Our target is a bacterial pyridoxamine 5'-phosphate oxidase N-terminal domain-containing protein.

Target sequence: MNSKEKIVEVMKKHNLMSIATVDENQMPKVRSVDYAMGEDESTLYFITHKFTDKVGEIKANPNVYISIDEDGKSMEELSKMMYLKASGKAYIAETEEEMGKIFGAIMTKFPHLKDLPGEPTDFLGIKVELDTVKLTDNNVSFGHTEEVSYR

Starting nanobody, numbered sequentially along the chain: EVQLQASGGGFVQPGGSLRLSCAASGATSGVFLMGWFRQAPGKEREFVSAILRSSDDTHYYADSVKGRFTISRDNSKNTVYLQMNSLRAEDTATYYCAWLKFSSAGRVYRYWGQGTQVTVSS

This is the structural model for those sequences.
């Protein structure tokens, strides 16, 4: 598999990513979000509540860093893991088309997501456009790193 | 404010077909996604299908219905359809339409229709 195909495999395998933002005091903040792939492996989508800290942080500074990984429970599992981290920019969806694609992708991946709305809600769609992805593929050698830049 | 009227449910044999309709009235400006959820007795409500309101008509299906169900829309009538073919016993559920609306204030509103019952049984 080439690096792009490995990145897609990691993104399809997992449901959560960690996303780091920068707050008004230039301090890093991180949390997990449920994500879906966007148009390709360079775009990730998630939905979040308008009044969370991350929304204000993204509005003020769109630069983000993400990771998609999991724990290995044995040396055998660790030696076969692929995982990734990436720099990117996050944008709040502003058009009907952007909102529809984000919500459609999330609903498809998470068909039982209970916090999607029955009442007026303050949920927003977020698009993350990745700049540089660093993939680790322990199958090649432990800590083997491959890099793809989309900018 | 959007009001939704779902219809077209019924009683059908396995392998049969039904067509659901969901008509909207009220202030539909800003609607961006229109779709269907279902809930079988004793189970959680689950996503079935959705379609964008935009002219490119991008659409989505849950894996359990791909190839059997087709979503479509008629924006001039503010109506979304779900054509359900090759129906199976596990498709038995109450089907709910839902429309998502985006306001200029950046808020998302979801409107539910009343459920319509689909029963697939010999």
């Amino acid at each position: 598999m080439n690096s792009k195909e490995k990145i897609v495999e990691v993104m399809k395998k997992h449901n959560l990513m960690s996303i780091a933002t920068v707050d008004e005091n230039q301090m890093p903040k991180v949390r997990s979000v449920d994500y879906a792939m966007g148009e390709d492996e360079s775009t990730l989508y998630f939905i979040t509540h308008k009044f969370t800290d991350k929304v204000g942080e993204i509005k003020a500074n769109p630069n983000v860093y993400i990771s998609i990984d999991e724990d290995g429970k044995s040396m055998e599992e660790l030696s076969k893991m692929m995982y990734l981290k990436a720099s990117g920019k996050a944008y709040i969806a502003e058009t009907e088309e952007e909102m529809g694609k984000i919500f459609g992708a999330i609903m498809t991946k998470f068909p039982h997501l209970k916090d999607l709305p029955g009442e007026p809600t303050d949920f927003l769609g977020i698009k993350v456009e990745l700049d540089t992805v660093k993939l680790t593929d322990n199958n090649v050698s432990f800590g083997h790193t491959e890099e793809v830049s989309y900018r | 404010e959007v009001q939704l009227q779902a219809s077209g449910g019924g009683f059908v044999q396995p392998g049969g077909s039904l067509r659901l309709s969901c008509a909207a009235s009220g202030a539909t400006s800003g609607v961006f996604l229109m779709g269907w959820f279902r809930q079988a007795p004793g189970k959680e409500r689950e996503f079935v299908s959705a379609i964008l309101r935009s002219s490119d008509d991008t659409h989505y299906y849950a894996d359990s219905v791909k190839g059997r169900f087709t979503i479509s829309r008629d924006n001039s009538k503010n109506t979304v359809y779900l054509q359900m073919n090759s129906l199976r016993a596990e498709d038995t559920a109450t089907y709910y339409c839902a429309w998502l609306k985006f306001s200029s204030a950046g808020r998302v509103y979801r409107y539910w229709g009343q459920g319509t019952q689909v029963t697939v049984s010999s």

Every structure and effect we discuss is a model's prediction, unverified by experiment.

We begin with G30->A in the binder's CDR1 and V108->L in CDR3. G30 grazes target E96, while V108 rests on target F103 and pairs its backbone with T121. With these edits, the binder is predicted to bind less avidly. Leucine keeps the pairing, but another hydrogen bond to T121 goes, and binder F32 leaves target F103. The longer side chain may crowd its neighbors, though alanine could share the blame.

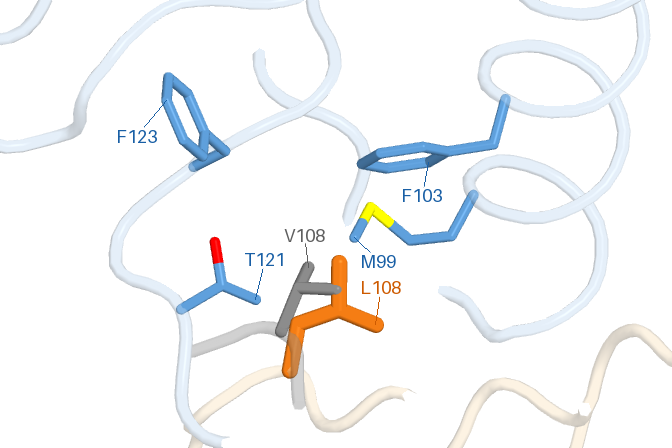
V108->L near target F103 and T121, with the old side chain gray, the new one orange and target residues blue, as in all close-ups. Throughout, dashed lines are the polar contacts of just the one model drawn; the text counts only contacts that most of the models share.

The starting design remains our template, the design we build on. Next come L33->A and R107->N. Binder L33 lies against target G100, F103 and M107, and R107 forms a salt bridge with target D122. Modeling suggests a large loss of affinity, with no reliable pose. Removing both nonpolar bulk and a charge pair is plausibly too much.

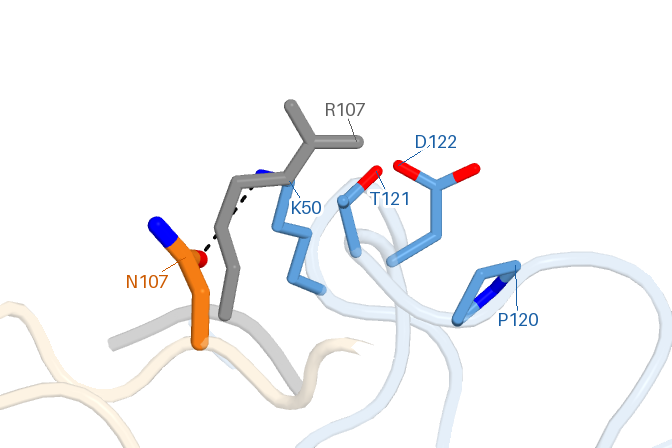
R107->N near target P120, T121 and D122.

Now take L52->N and G106->S. In CDR2, L52 covers target E97, G100 and K101; in CDR3, G106 brushes target F123 and L124. Our model estimates that these edits diminish binding. Asparagine retains only G100, and serine skims target K50 and L124. A polar amide probably covers this helix less well than leucine.

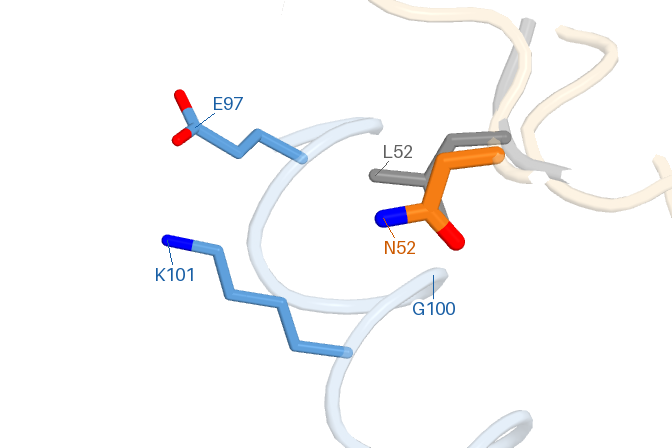
L52->N beside target E97, G100 and K101.

What about L33->Y with F102->Y? Binder L33 sits on the target helix around F103, and F102 touches target M99. Once these edits are introduced, the predicted interaction weakens sharply. No placement is convincing, perhaps because tyrosine is too bulky at 33 or its hydroxyl is unwelcome at 102.

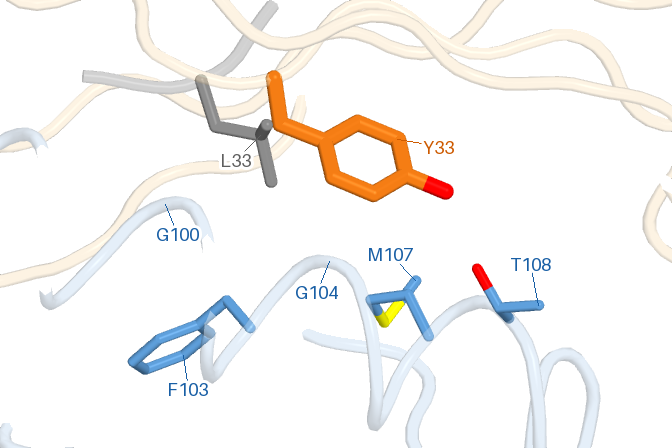
L33->Y facing target G100, F103 and M107.

The next variant combines F32->K and D56->L. Binder F32 spans target E96, M99, G100 and F103, while D56 sits near the like-charged target E97. With this pair, the binder is expected to bind far less avidly. The model cannot place it with confidence. Any relief from repulsion seems outweighed, possibly by putting a charge where a ring covered nonpolar surface.

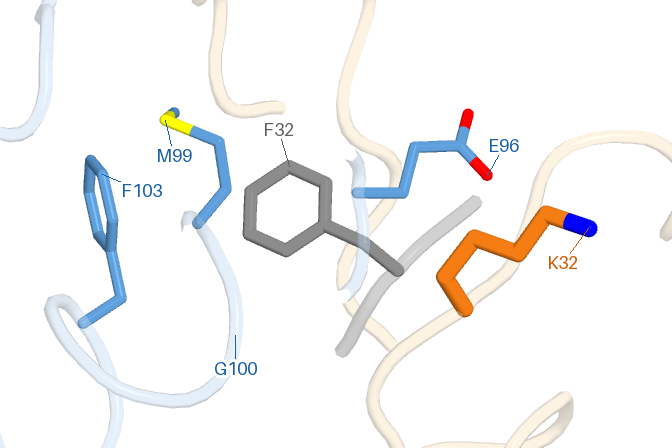
F32->K near target E96, M99 and F103.

Consider V31->N and F102->E. Binder V31 just reaches target E96, and F102 leans on target M99. Modeling suggests that affinity falls steeply, leaving no dependable pose. Glutamate would bring negative charge to a nonpolar spot near acidic residues, a likely cost.

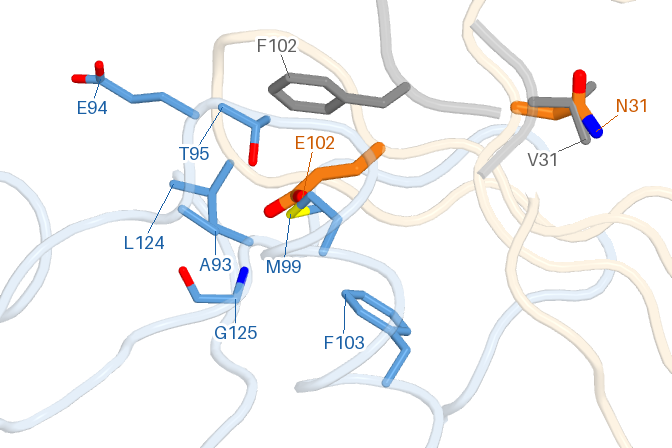
F102->E and V31->N, laid onto the template's pose, near target E94, M99 and F103.

We turn to F32->V and L52->E. Both original residues lie on the target helix, F32 toward M99 and F103, L52 toward E97 and K101. Our model estimates that binding is greatly diminished, and it settles on no pose. Valine may be too short, and glutamate could be repelled by target E97.

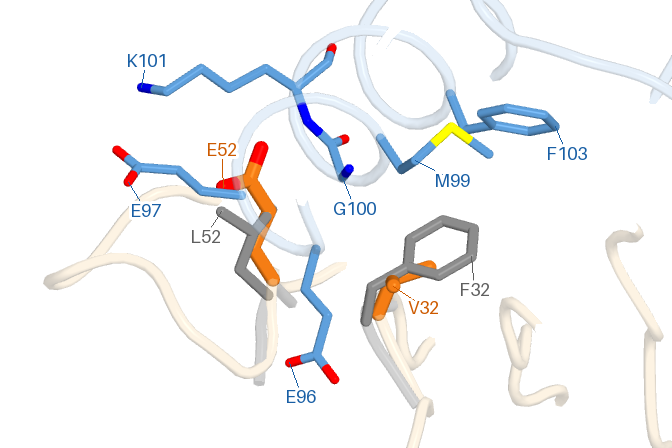
F32->V and L52->E along target E97, M99, K101 and F103.

Then we have L33->F, at the contact with target G100, F103 and M107, and D56->Y, beside target E97. Once both are in, the modeled interaction weakens severely. The binder's position is again uncertain. A ring may not fit at 33, although the tyrosine is also a suspect.

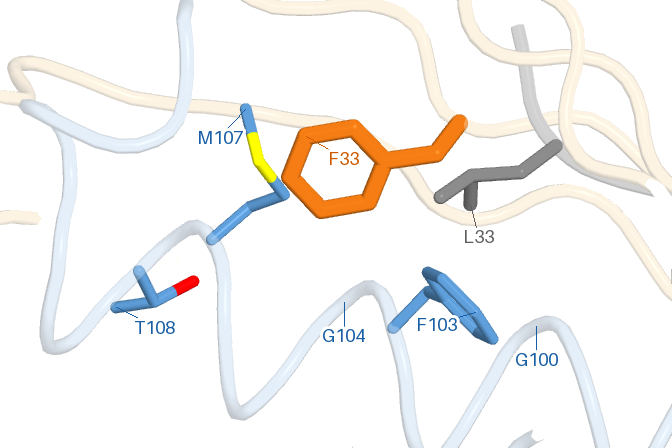
L33->F facing target G100, F103 and M107.

Within CDR3, we try L100->Y and F102->V. Binder L100 touches target F103 and M107, and F102 touches M99. With these edits, the binder is predicted to bind more avidly. Y100 rests on target M107, V102 merely grazes E96, and binder R110 no longer packs against target L116. Aromatic rings often suit methionine, but the contacts do not really explain the gain. This variant becomes the template.

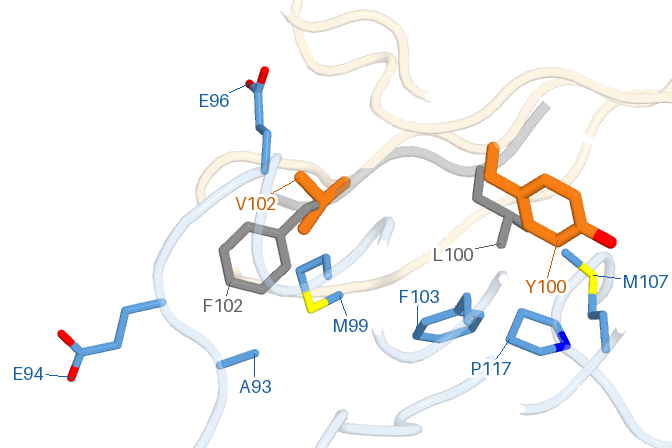
L100->Y and F102->V near target E96, M99, F103 and M107.

On that template come G30->V, at the light touch with target E96, and Y100->Q, at the contact with target M107. Modeling suggests that the binder loses much of its affinity. No credible pose emerges. Glutamine may be too polar for the methionine, or valine may restrict a loop that needs glycine's flexibility.

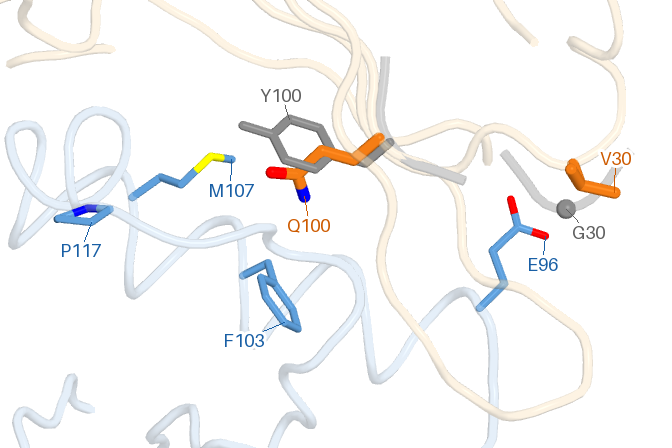
Y100->Q and G30->V with target E96, F103 and M107.

G30->V, near target E96, now appears with R110->E. Binder R110 hydrogen-bonds to the backbone of target L116 and P117 and lies against P117 and G118. Our model estimates much diminished binding, with no trustworthy placement. A carboxylate could be repelled by backbone carbonyls, but the recurring valine might suffice to explain this.

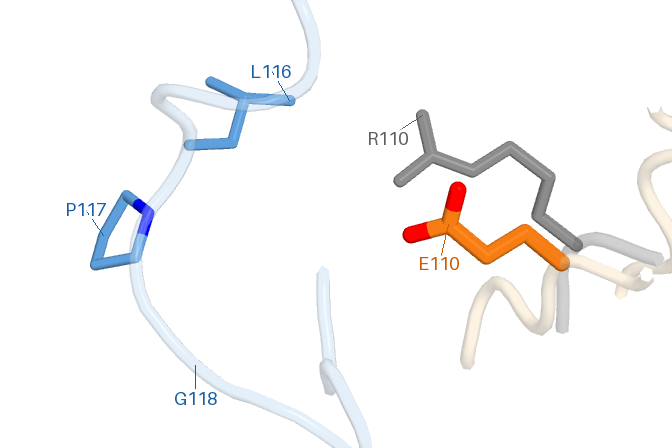
R110->E beside target L116, P117 and G118.

Next are two conservative edits, L33->I and R107->K. In this template, L33 contacts target F103 and M107, and R107 pairs with target D122. Once they are introduced, the predicted interaction weakens greatly. Yet isoleucine adds target G100 and G104, and lysine keeps the salt bridge and reaches P120. Meanwhile binder F32 loses target E96, M99 and G100, as V31 moves onto E96 and E97. The branched isoleucine may displace CDR1, though the contacts hardly account for so large a drop.

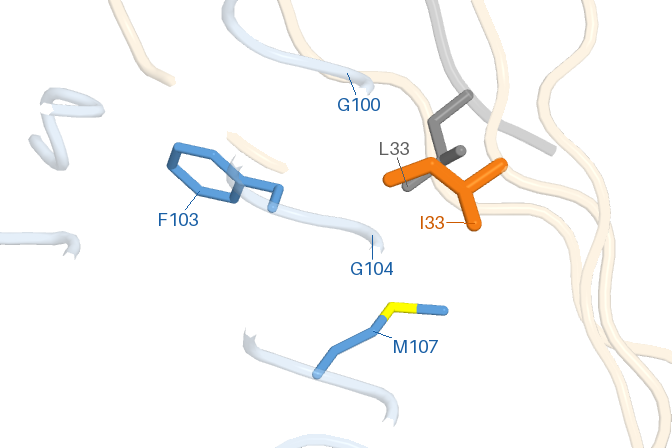
L33->I against target G100, F103, G104 and M107.

Now we pair L33->Y, over target F103 and M107, with S54->T, which barely reaches target E97. With these edits, the binder is predicted to bind far less avidly. Its pose is unresolved. Since the threonine edit is modest, we suspect that position 33 has little room for a ring.

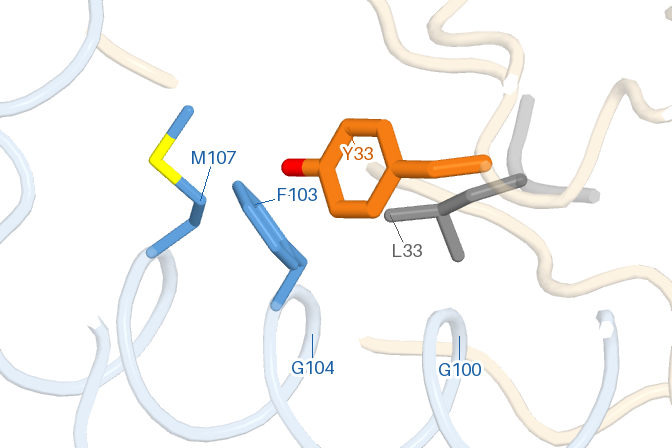
L33->Y near target F103, G104 and M107.

Take V102->N and Y109->M. Binder V102 brushes target E96, and Y109 lies on target P120. Modeling suggests a loss of affinity. Asparagine only skims target E94, methionine stays on P120, and binder L33 picks up target G100. A flat ring may suit proline better, or position 102 may prefer a nonpolar residue.

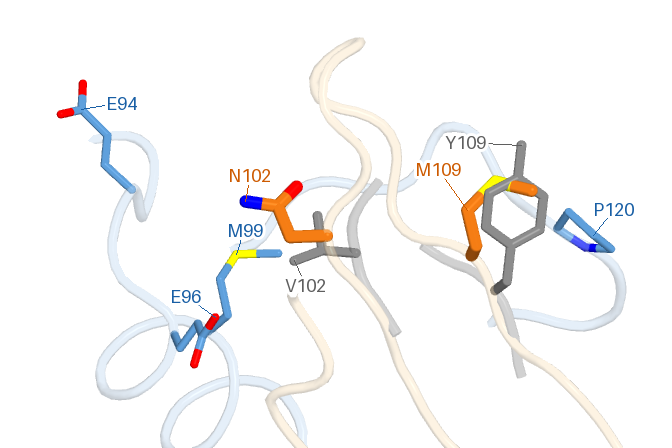
Y109->M and V102->N with target E94, E96 and P120.

Then come D56->S and Y100->L. Here binder D56 is close to target E97 but also bridges to target K101, while Y100 touches target M107. Our model estimates that binding is essentially unchanged, so we keep the template. Serine sheds both repulsion and attraction, which may cancel. Leucine touches target F103 instead, and binder R110 loses its hydrogen bond to target P117. Tyrosine thus seems dispensable in this setting.

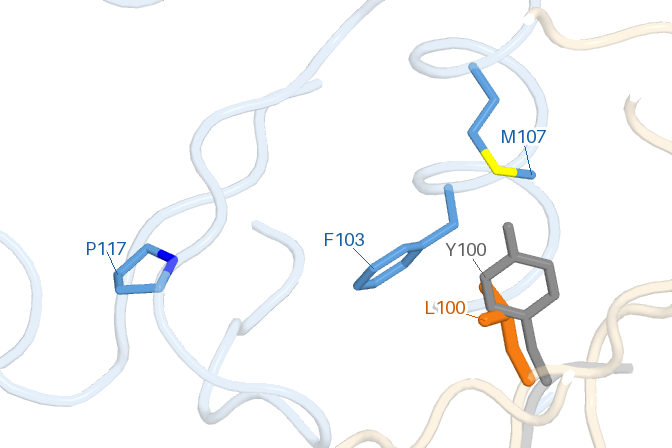
Y100->L near target F103 and M107.

We move to F32->V and V108->D. Binder F32 covers the target helix from E96 to F103, and V108 sits against target F103 and P117. Once these edits are made, the computed interaction weakens drastically. No stable placement is found. Burying aspartate against phenylalanine is probably costly, and shrinking F32 may compound that.

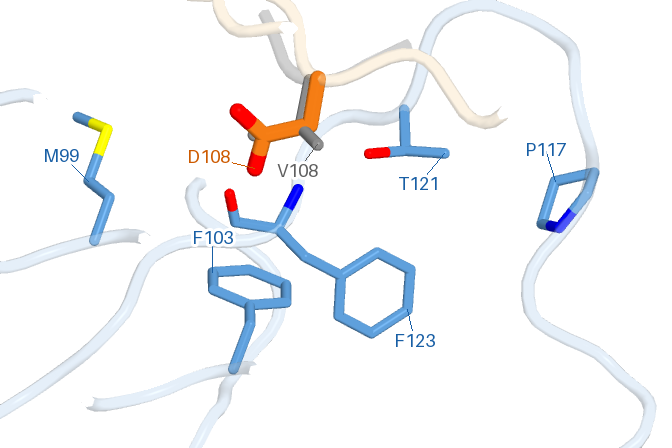
V108->D near target F103, P117 and T121.

Consider V102->F with R110->S. Binder V102 scarcely meets target E96, while R110 holds the target loop from L116 to G118. With this pair, the binder is expected to bind more avidly. The restored F102 covers target M99, G100 and F103, apparently taking over from binder F32, which leaves E96, M99 and G100. Binder K101 gains a salt bridge to target E96, and binder V31 and S54 settle on E96 and E97. S110 makes no lasting contact. Better coverage of the helix may explain the gain, but neither edit is isolated. We adopt this template.

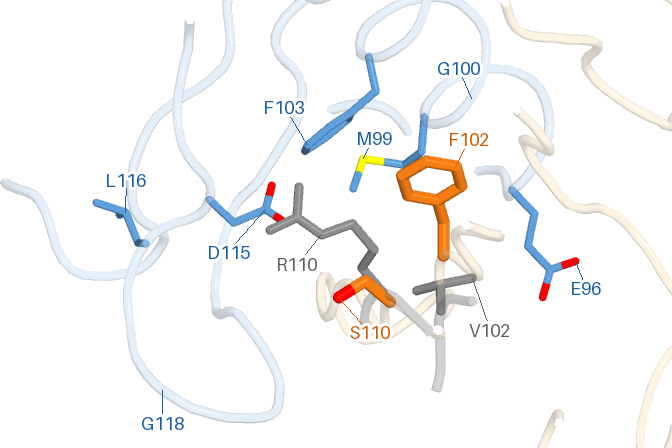
R110->S and V102->F with target M99, G100, F103 and L116.

Now try T58->Q and V108->Y. Binder T58 grazes target K101; V108 touches target F103 and pairs with the T121 backbone. Modeling suggests that the binder loses affinity. Glutamine packs against target K101, and tyrosine reaches F103, L116 and P120, hydrogen-bonding to the L116 backbone. However, the T121 pairing disappears, as does binder A105's hydrogen bond to target K50. The large ring probably pushes CDR3 out of register.

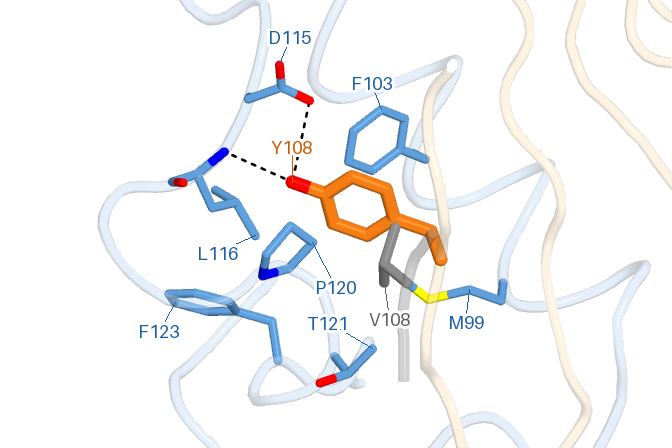
V108->Y among target F103, L116, P120 and T121.

The best design overall is therefore the template we just used. It differs from the start by L100->Y and R110->S, with F102 restored, and has far better predicted binding and a confidently modeled interface.

Final sequence: EVQLQASGGGFVQPGGSLRLSCAASGATSGVFLMGWFRQAPGKEREFVSAILRSSDDTHYYADSVKGRFTISRDNSKNTVYLQMNSLRAEDTATYYCAWYKFSSAGRVYSYWGQGTQVTVSS

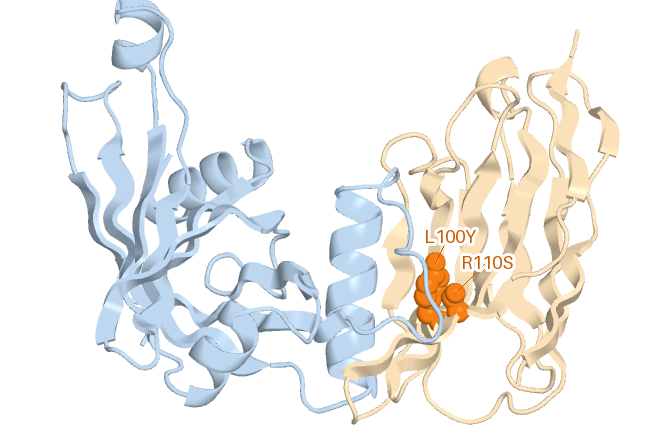
The final complex, with the target pale blue, the binder pale orange and side chains that differ from the start as orange spheres.

So what does this target want? The predictions favor nonpolar coverage of its helix around M99, G100, F103 and M107. The binder supplies that with leucines at 33 and 52, phenylalanine at 102, tyrosine or perhaps leucine at 100, and a compact valine at 108. Framework F37 and F47 also meet target M107, and F47 pairs its backbone with P111.

Around that patch, the predictions favor keeping binder V108 paired with the target's T121 backbone, Y109 on P120, and salt bridges from binder R107 to target D122 and from binder K101 to target E96. Arginine at 110 appears unnecessary.

They disfavor replacing binder L33 or G30, shrinking F32 while it covers the helix, enlarging V108, and putting acidic or amide side chains on the nonpolar patch. Because all edits came in pairs, these preferences are inferences, and extra contacts alone do not assure better predicted binding.